Side-chain replacements in a minibinder against ribonuclease VapC

The surface covered by the binder was a mostly helical patch on ribonuclease VapC from the Bacteroidota/Chlorobiota group, where aromatic and aliphatic side chains lay among small polar residues and a few charged ones. The binder, a 75-residue miniprotein, faced it with its first two helices. All structures and binding outcomes described here were computed predictions, and none was measured.

Target sequence: MSVRNVVLDSSAWIEYILDGPNAGEYAKALQAPAERIIVPTVCIFEVYRSIERIVSVKEALAVTMSMQTFTVDILSEGRAREAAMISRTHALSTADAVIYATALAHNADLLTQDADFMKLPSVRYFKRSR

Starting binder sequence: MSPEAQFALHPVRRFAEQGELEKAIDFAKQFMAVMGFSDEEIREFERLVRSAEDPERAVAELFERFLEEFERRNR

Modelled complex:
């Protein structure tokens, strides 16, 4: 029985970073070895943009610097094609499709607060309290 | 302590636990620079880590202390 890899989508990262109601669940997942925590670069983009807007550029740099100490998955040509098919099949936005494609490619559970993923395989959905 | 600072403790502790002291120090110094620590403060942090009896055990503890003190005085 092997331990599965973990992907947090951008909503989960932001919840963890801002210490929201579900942060404890994500904190538990992030205790896994760093090589099993897969970070799609699109999540770095979305977290940076969100934290920059909510807090500051300085804080956006700080938190994304910490995120890249895990296993970063760069969007390859092959992954992009997989994401395009996933986007069509599951009616996901571009970013969501890239994230889900990354989770599938790494045999990972996707942890998320985004209801768009709720019914998909290998997804652990955490309901947003507001 | 701010959520950003708390999150930064994770990689420093992890590098230290894996015996990767140089990575721990490098990450901490870069994070301190981003947060606005002076060059003098960053050099003092590194000096204290490297002069400790057990630098790998000291690096995360010293990083946490420097972060706590920095945030306290910058409120």

In each round a script applied one or more replacements to the template, meaning the best design so far, and the variant was compared with that template.

In round 1, the Ala8Gly replacement was predicted to be neutral for affinity. Ala8, in the binder's first helix, grazed target Ser66, whereas glycine kept no steady contact. The neighboring binder residue Phe7 traded target Trp13, Met67 and Phe70 for Ile17, Val63 and a backbone hydrogen bond to Ser66, apparently an even exchange. The starting design remained the template.

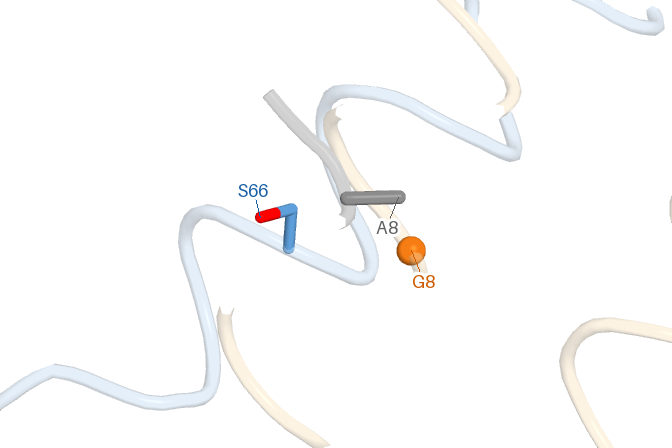
Ala8Gly beside target Ser66, with the old side chain in gray, the new one in orange and target residues in blue. Dashes in these pictures mark polar contacts in a single prediction; the discussion ignores those that don't recur across predictions.

In round 2, Phe27Tyr with Gln30Thr was detrimental to predicted binding. On the binder's second helix, Phe27 had rested against target Met65, Ser66 and Thr69, while Gln30 only brushed Met65. The variant could not be placed reliably on the target, and the two effects could not be separated.

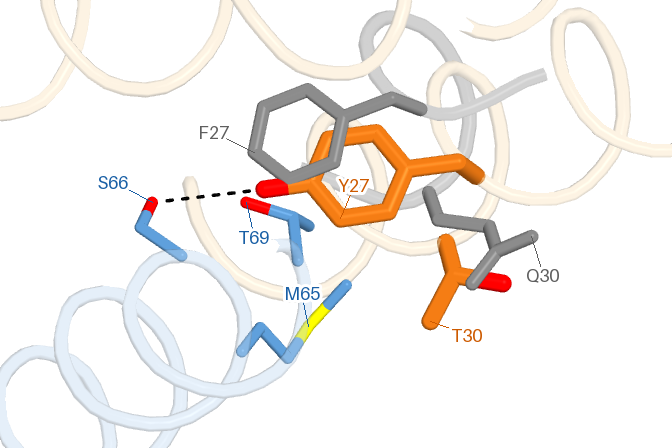
Phe27Tyr and Gln30Thr with target Met65, Ser66 and Thr69.

In the Val34Phe and Met35Tyr variant of round 3, the modelled association was weaker than in the template. Binder Val34 had sat against target Ala62, and Met35 had lightly met Lys58, Glu59 and Ala62. Two aromatic rings may have been too bulky so near the target helix, but no dependable structure emerged to show this.

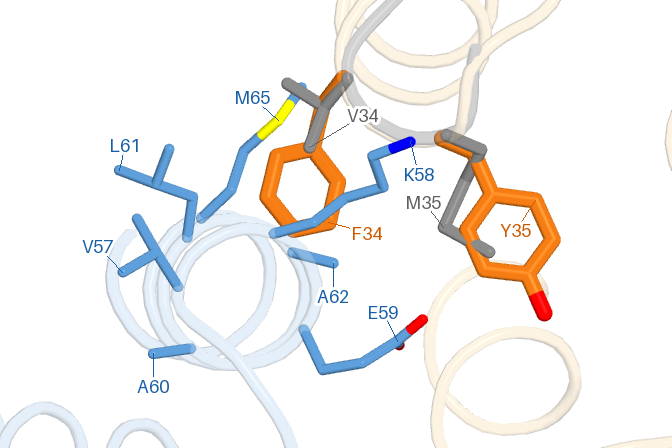
Val34Phe and Met35Tyr, overlaid on the earlier design's pose, near target Lys58, Glu59, Leu61 and Ala62.

With Arg14Tyr and Gln30Ile engineered into the binder in round 4, the target was expected to find it a looser partner. Binder Arg14 had contacted target Ala34 and Phe70 and hydrogen-bonded to Thr69, including its backbone. Tyrosine might not reproduce those bonds, although the variant's position was uncertain and Ile30 could also have been responsible.

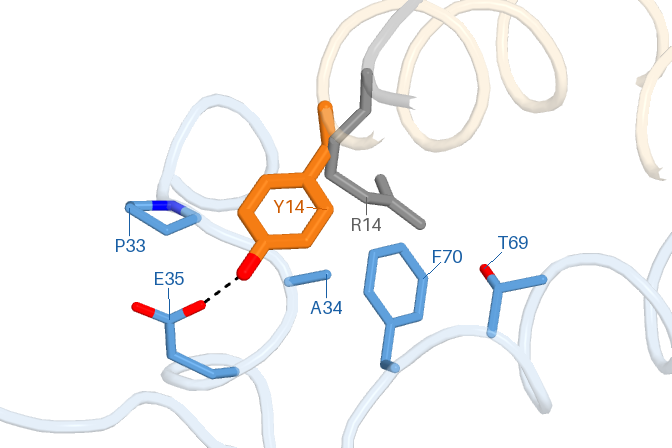
Arg14Tyr with target Pro33, Ala34, Glu35, Thr69 and Phe70.

The comment on Phe7Ser in round 5 was that it seemed to hurt predicted binding. Binder Phe7 had nestled among target Trp13, Tyr16, Ser66, Met67 and Phe70, a largely hydrophobic pocket. The serine variant had no well-defined binding mode, probably because a small polar side chain could not stand in for the ring.

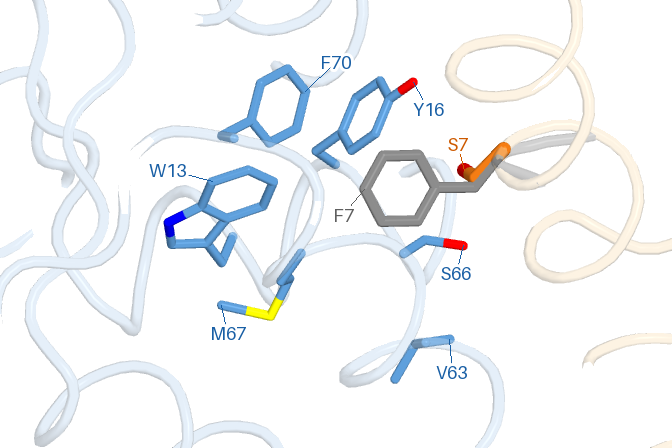
Phe7Ser, overlaid on the earlier design's pose, among target Trp13, Tyr16, Met67 and Phe70.

Gln30Glu, in round 6, was computed to be binding-neutral. Glutamate leaned more fully on target Met65 than glutamine had, but brought no evident benefit and was not kept. The two side chains are nearly the same shape, and the added charge appeared to be tolerated.

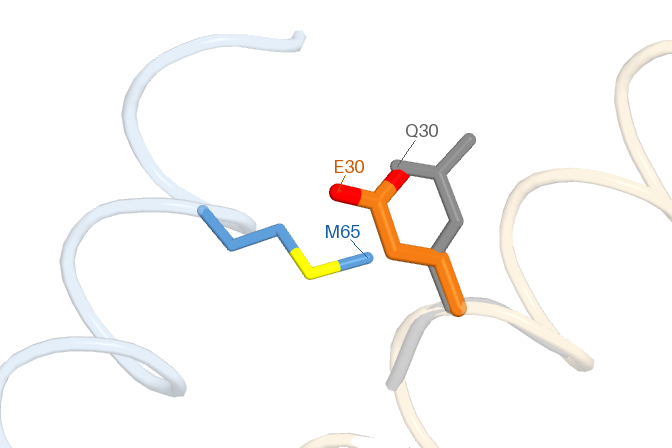
Gln30Glu next to target Met65.

In round 7, the Glu4Arg replacement left predicted affinity about the same. Binder Glu4 had lain against target Glu59, putting like charges close together, and arginine turned that contact into a salt bridge. Charge pairing alone seemed to be worth little here, perhaps because water screened it. The template kept Glu4.

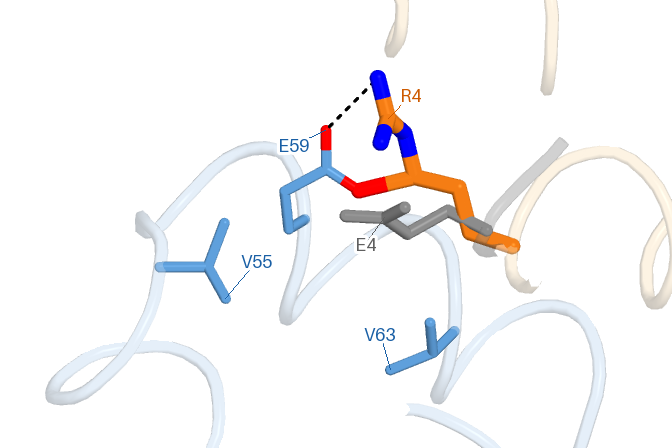
Glu4Arg with target Val55, Glu59 and Val63.

For modelled binding, Phe27His in round 8 was detrimental. Histidine offered a smaller, more polar ring where phenylalanine had covered target Met65, Ser66 and Thr69. The complex was too uncertain to yield new contacts, so a loss of nonpolar coverage was only a plausible reading.

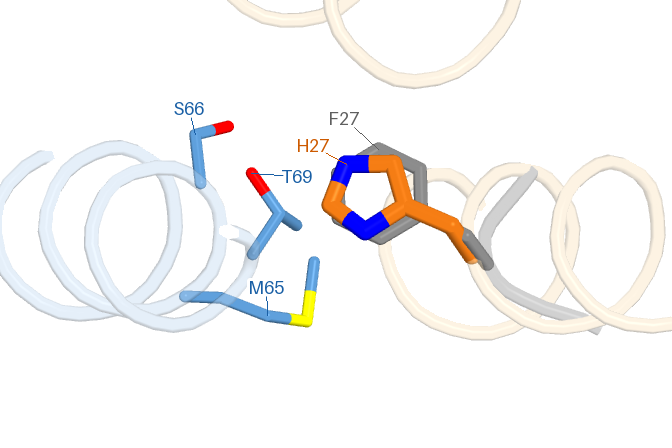
Phe27His facing target Met65, Ser66 and Thr69.

In the Phe7Tyr variant of round 9, predicted binding was weaker than in the template. Only a hydroxyl had been added to the ring that occupied the target's Trp13 and Tyr16 pocket, yet the binder no longer settled convincingly. Together with the serine result, this suggested that the pocket needed both a close fit and a nonpolar occupant.

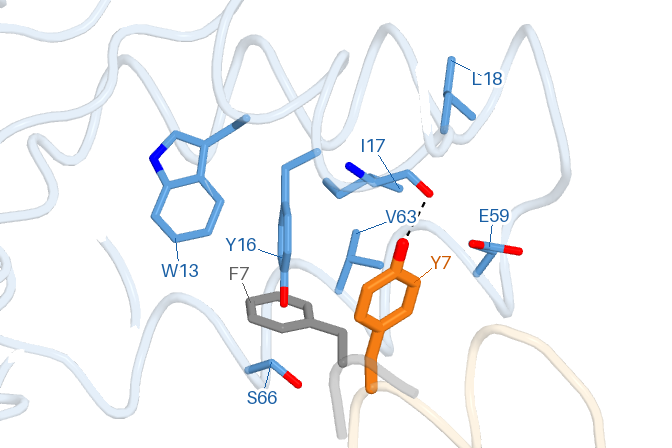
Phe7Tyr with target Trp13, Tyr16, Ile17, Val63 and Ser66.

With Phe27Leu introduced in round 10, the binder was modelled as a looser partner. Leucine preserved hydrophobic character opposite target Met65, Ser66 and Thr69, but gave no trustworthy arrangement. The broad, flat face of phenylalanine therefore seemed to matter as well as its low polarity.

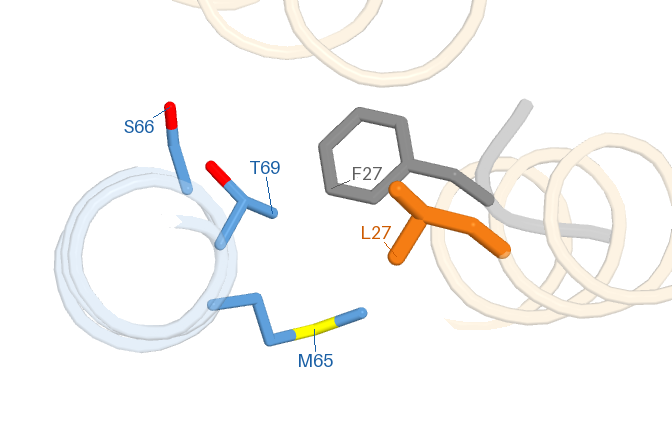
Phe27Leu opposite target Met65, Ser66 and Thr69.

Gln30Met, in round 11, seemed to hurt computed binding. Glutamine had made only glancing contact with target Met65, and the methionine variant's placement was unresolved, so the contacts did not explain the loss. Since glutamate had been tolerated, binder position 30 may have preferred a polar residue.

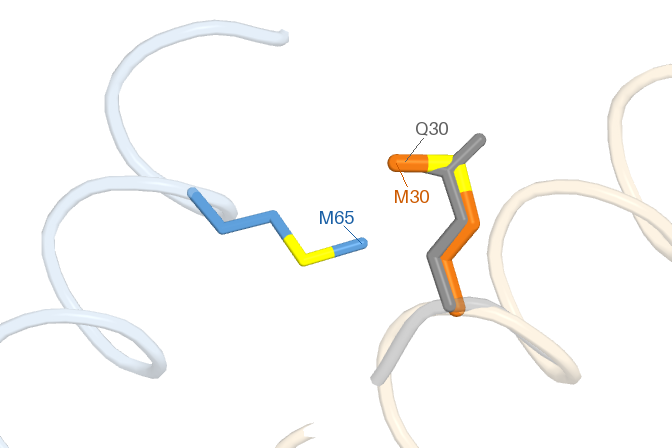
Gln30Met beside target Met65.

In round 12, Glu4Arg with Phe27Tyr was a loss for predicted binding. Whether the old contacts survived, from binder position 4 to target Glu59 and from position 27 to Met65, Ser66 and Thr69, could not be determined. Arginine alone had been neutral, which pointed toward the tyrosine, also present in round 2.

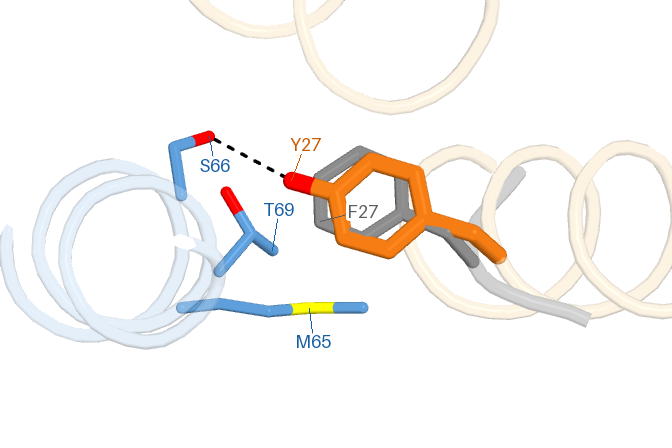
Phe27Tyr with target Met65, Ser66 and Thr69.

In round 13, the Pro11Ile and Val34Gln replacements reduced predicted affinity. Binder Pro11 had touched target Thr69, and Val34 had touched Ala62. With no credible geometry for the variant, the loss could not be assigned to either change. The starting design was still the template.

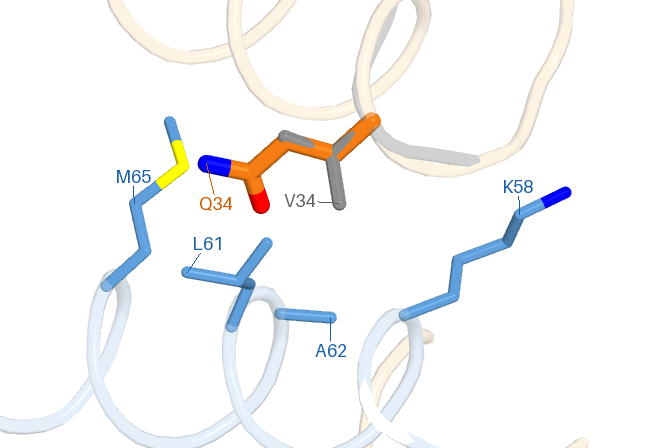
Val34Gln, overlaid on the earlier design's pose, near target Lys58, Leu61, Ala62 and Met65.

For computed binding, Phe31Trp in round 14 was neutral. Tryptophan lay on target Ala62 as phenylalanine had, while binder Val34 gained contact with target Leu61 and binder Met35 closed on Ala62. The site apparently had room for a larger ring without rewarding it, and the change was not retained.

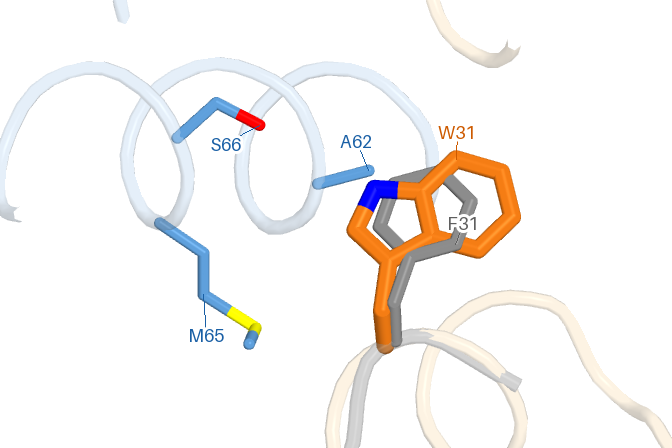
Phe31Trp with target Ala62, Met65 and Ser66.

In the Glu4Gln and Phe31Tyr variant of round 15, predicted binding was far stronger than in the template. Binder Gln4 stayed against target Glu59 without the like charge, reached Val63 and hydrogen-bonded to the backbone of Ile17. Binder Tyr31 kept the ring contact with target Ala62. Elsewhere, binder Pro11 gained target Ser66, and binder Val34 moved from Ala62 to Leu61. Because arginine had also removed the repulsion without benefit, the amide's fit and hydrogen bond offered a likelier explanation than charge relief, though neither replacement was tested alone. This variant became the template.

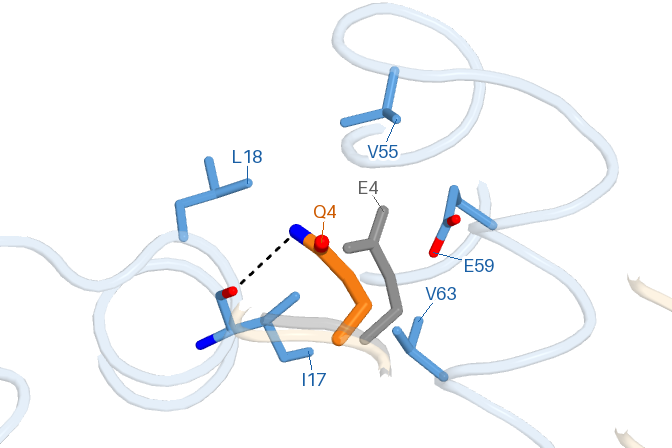
Glu4Gln among target Ile17, Leu18, Val55, Glu59 and Val63.

With Met35Tyr built into that template in round 16, the target was predicted to find it a far looser partner. Methionine had pressed against target Lys58, whereas tyrosine only skimmed Lys58, Glu59 and Ala62. Binder Val34 regained target Ala62, but Gln4 lost its bond to target Ile17 and Pro11 lost target Ser66. The rigid ring may have shifted the whole binder, so Met35 stayed.

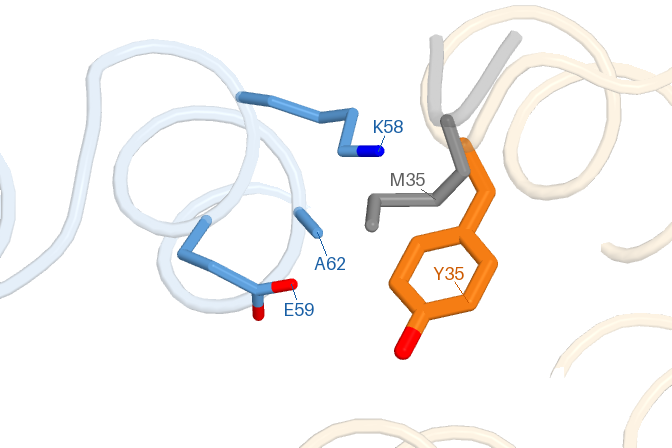
Met35Tyr with target Lys58, Glu59 and Ala62.

The comment on Pro11Ile in round 17 was that it seemed to help predicted binding. Proline had contacted target Ser66 and Thr69, while isoleucine contacted Thr69 and Phe70, plausibly extending the hydrophobic cluster around binder Phe7. Binder His10 hydrogen-bonded to the backbone of target Leu30, and binder Arg14 exchanged its bonds to target Thr69 for the backbones of Leu30 and Ala32. The gain came even though Gln4 lost its bond to target Ile17. It also cast suspicion on Val34Gln in round 13, although the template had differed then. Ile11 was carried forward.

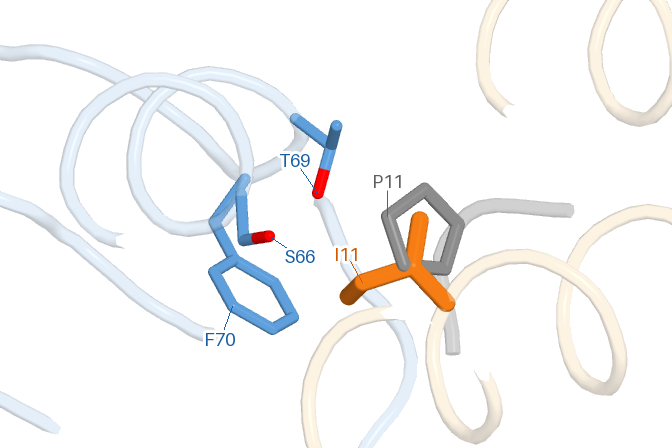
Pro11Ile with target Ser66, Thr69 and Phe70.

Ala5Asn, in round 18, was a loss for modelled binding and was dropped. Neither residue held a steady contact with the target, and the only change, binder Met35 parting from target Glu59, explained little. Asparagine favors helices less than alanine does, so it may have unsettled the binder's first helix.

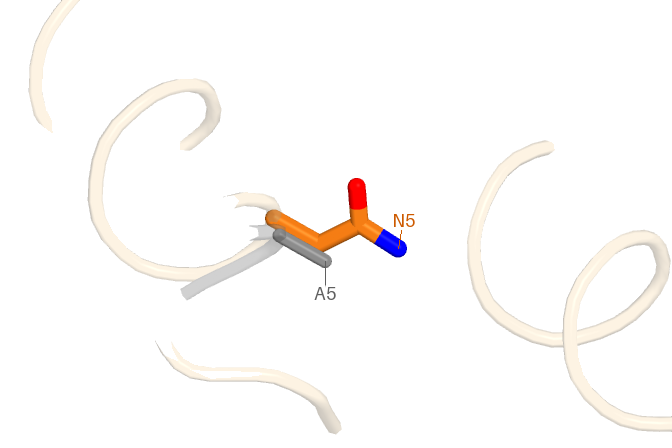
Ala5Asn, with no target residue near enough to be drawn.

In round 19, the Ala8Gly replacement greatly enhanced predicted affinity and was kept. Glycine, like alanine, only grazed target Ser66. However, binder Gln4 recovered its hydrogen bond to the backbone of target Ile17, Phe7 gained target Val63, and Val34 gained target Leu61. Removing the methyl group may have let the helix seat more closely. The same replacement had been neutral in round 1, so its value apparently depended on one or more of the changes adopted since.

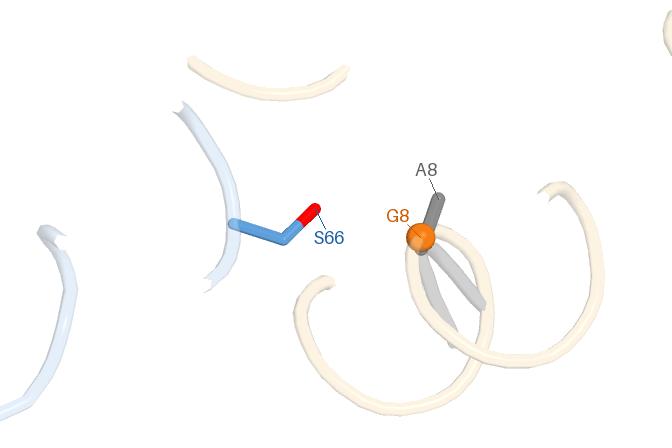
Ala8Gly next to target Ser66.

The best design overall carried Glu4Gln, Ala8Gly, Pro11Ile and Phe31Tyr. Its predicted binding was far better than that of the starting design, and its interface was modelled with confidence.

Final binder sequence: MSPQAQFGLHIVRRFAEQGELEKAIDFAKQYMAVMGFSDEEIREFERLVRSAEDPERAVAELFERFLEEFERRNR

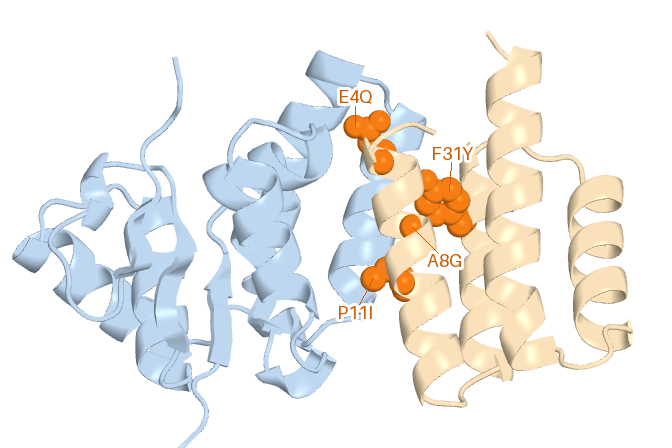
The whole final complex, with the target in pale blue, the binder in pale orange and the side chains that differ from the start as orange spheres.

On the binder's first helix, the predictions favored phenylalanine at position 7, in the target pocket formed by Trp13, Tyr16, Val63, Ser66, Met67 and Phe70, and a branched hydrophobic isoleucine at 11, over target Thr69 and Phe70. Hydrogen bonds to the target backbone flanked this core, from Gln4 to Ile17 at one end and from His10 and Arg14 to the Leu30 to Ala32 stretch at the other. Glycine at 8 helped only in the design that already held Gln4, Ile11 and Tyr31.

On the second helix, they favored phenylalanine at 27 across target Met65, Ser66 and Thr69, glutamine or glutamate at 30, and an aromatic ring at 31 over target Ala62, with tyrosine adopted jointly with Gln4. The nonaromatic Val34 and Met35 completed the interface along target Lys58, Glu59, Leu61 and Ala62.

The predictions disfavored serine or tyrosine at binder position 7, histidine, leucine and probably tyrosine at 27, methionine at 30, tyrosine at 35 and asparagine at 5. Tyrosine at 14, threonine or isoleucine at 30, and phenylalanine or glutamine at 34 appeared only in losing pairs, so the case against them was less certain. Overall, the modelled surface rewarded closely fitted nonpolar side chains and hydrogen bonds to its backbone, while a salt bridge to target Glu59 brought no clear gain.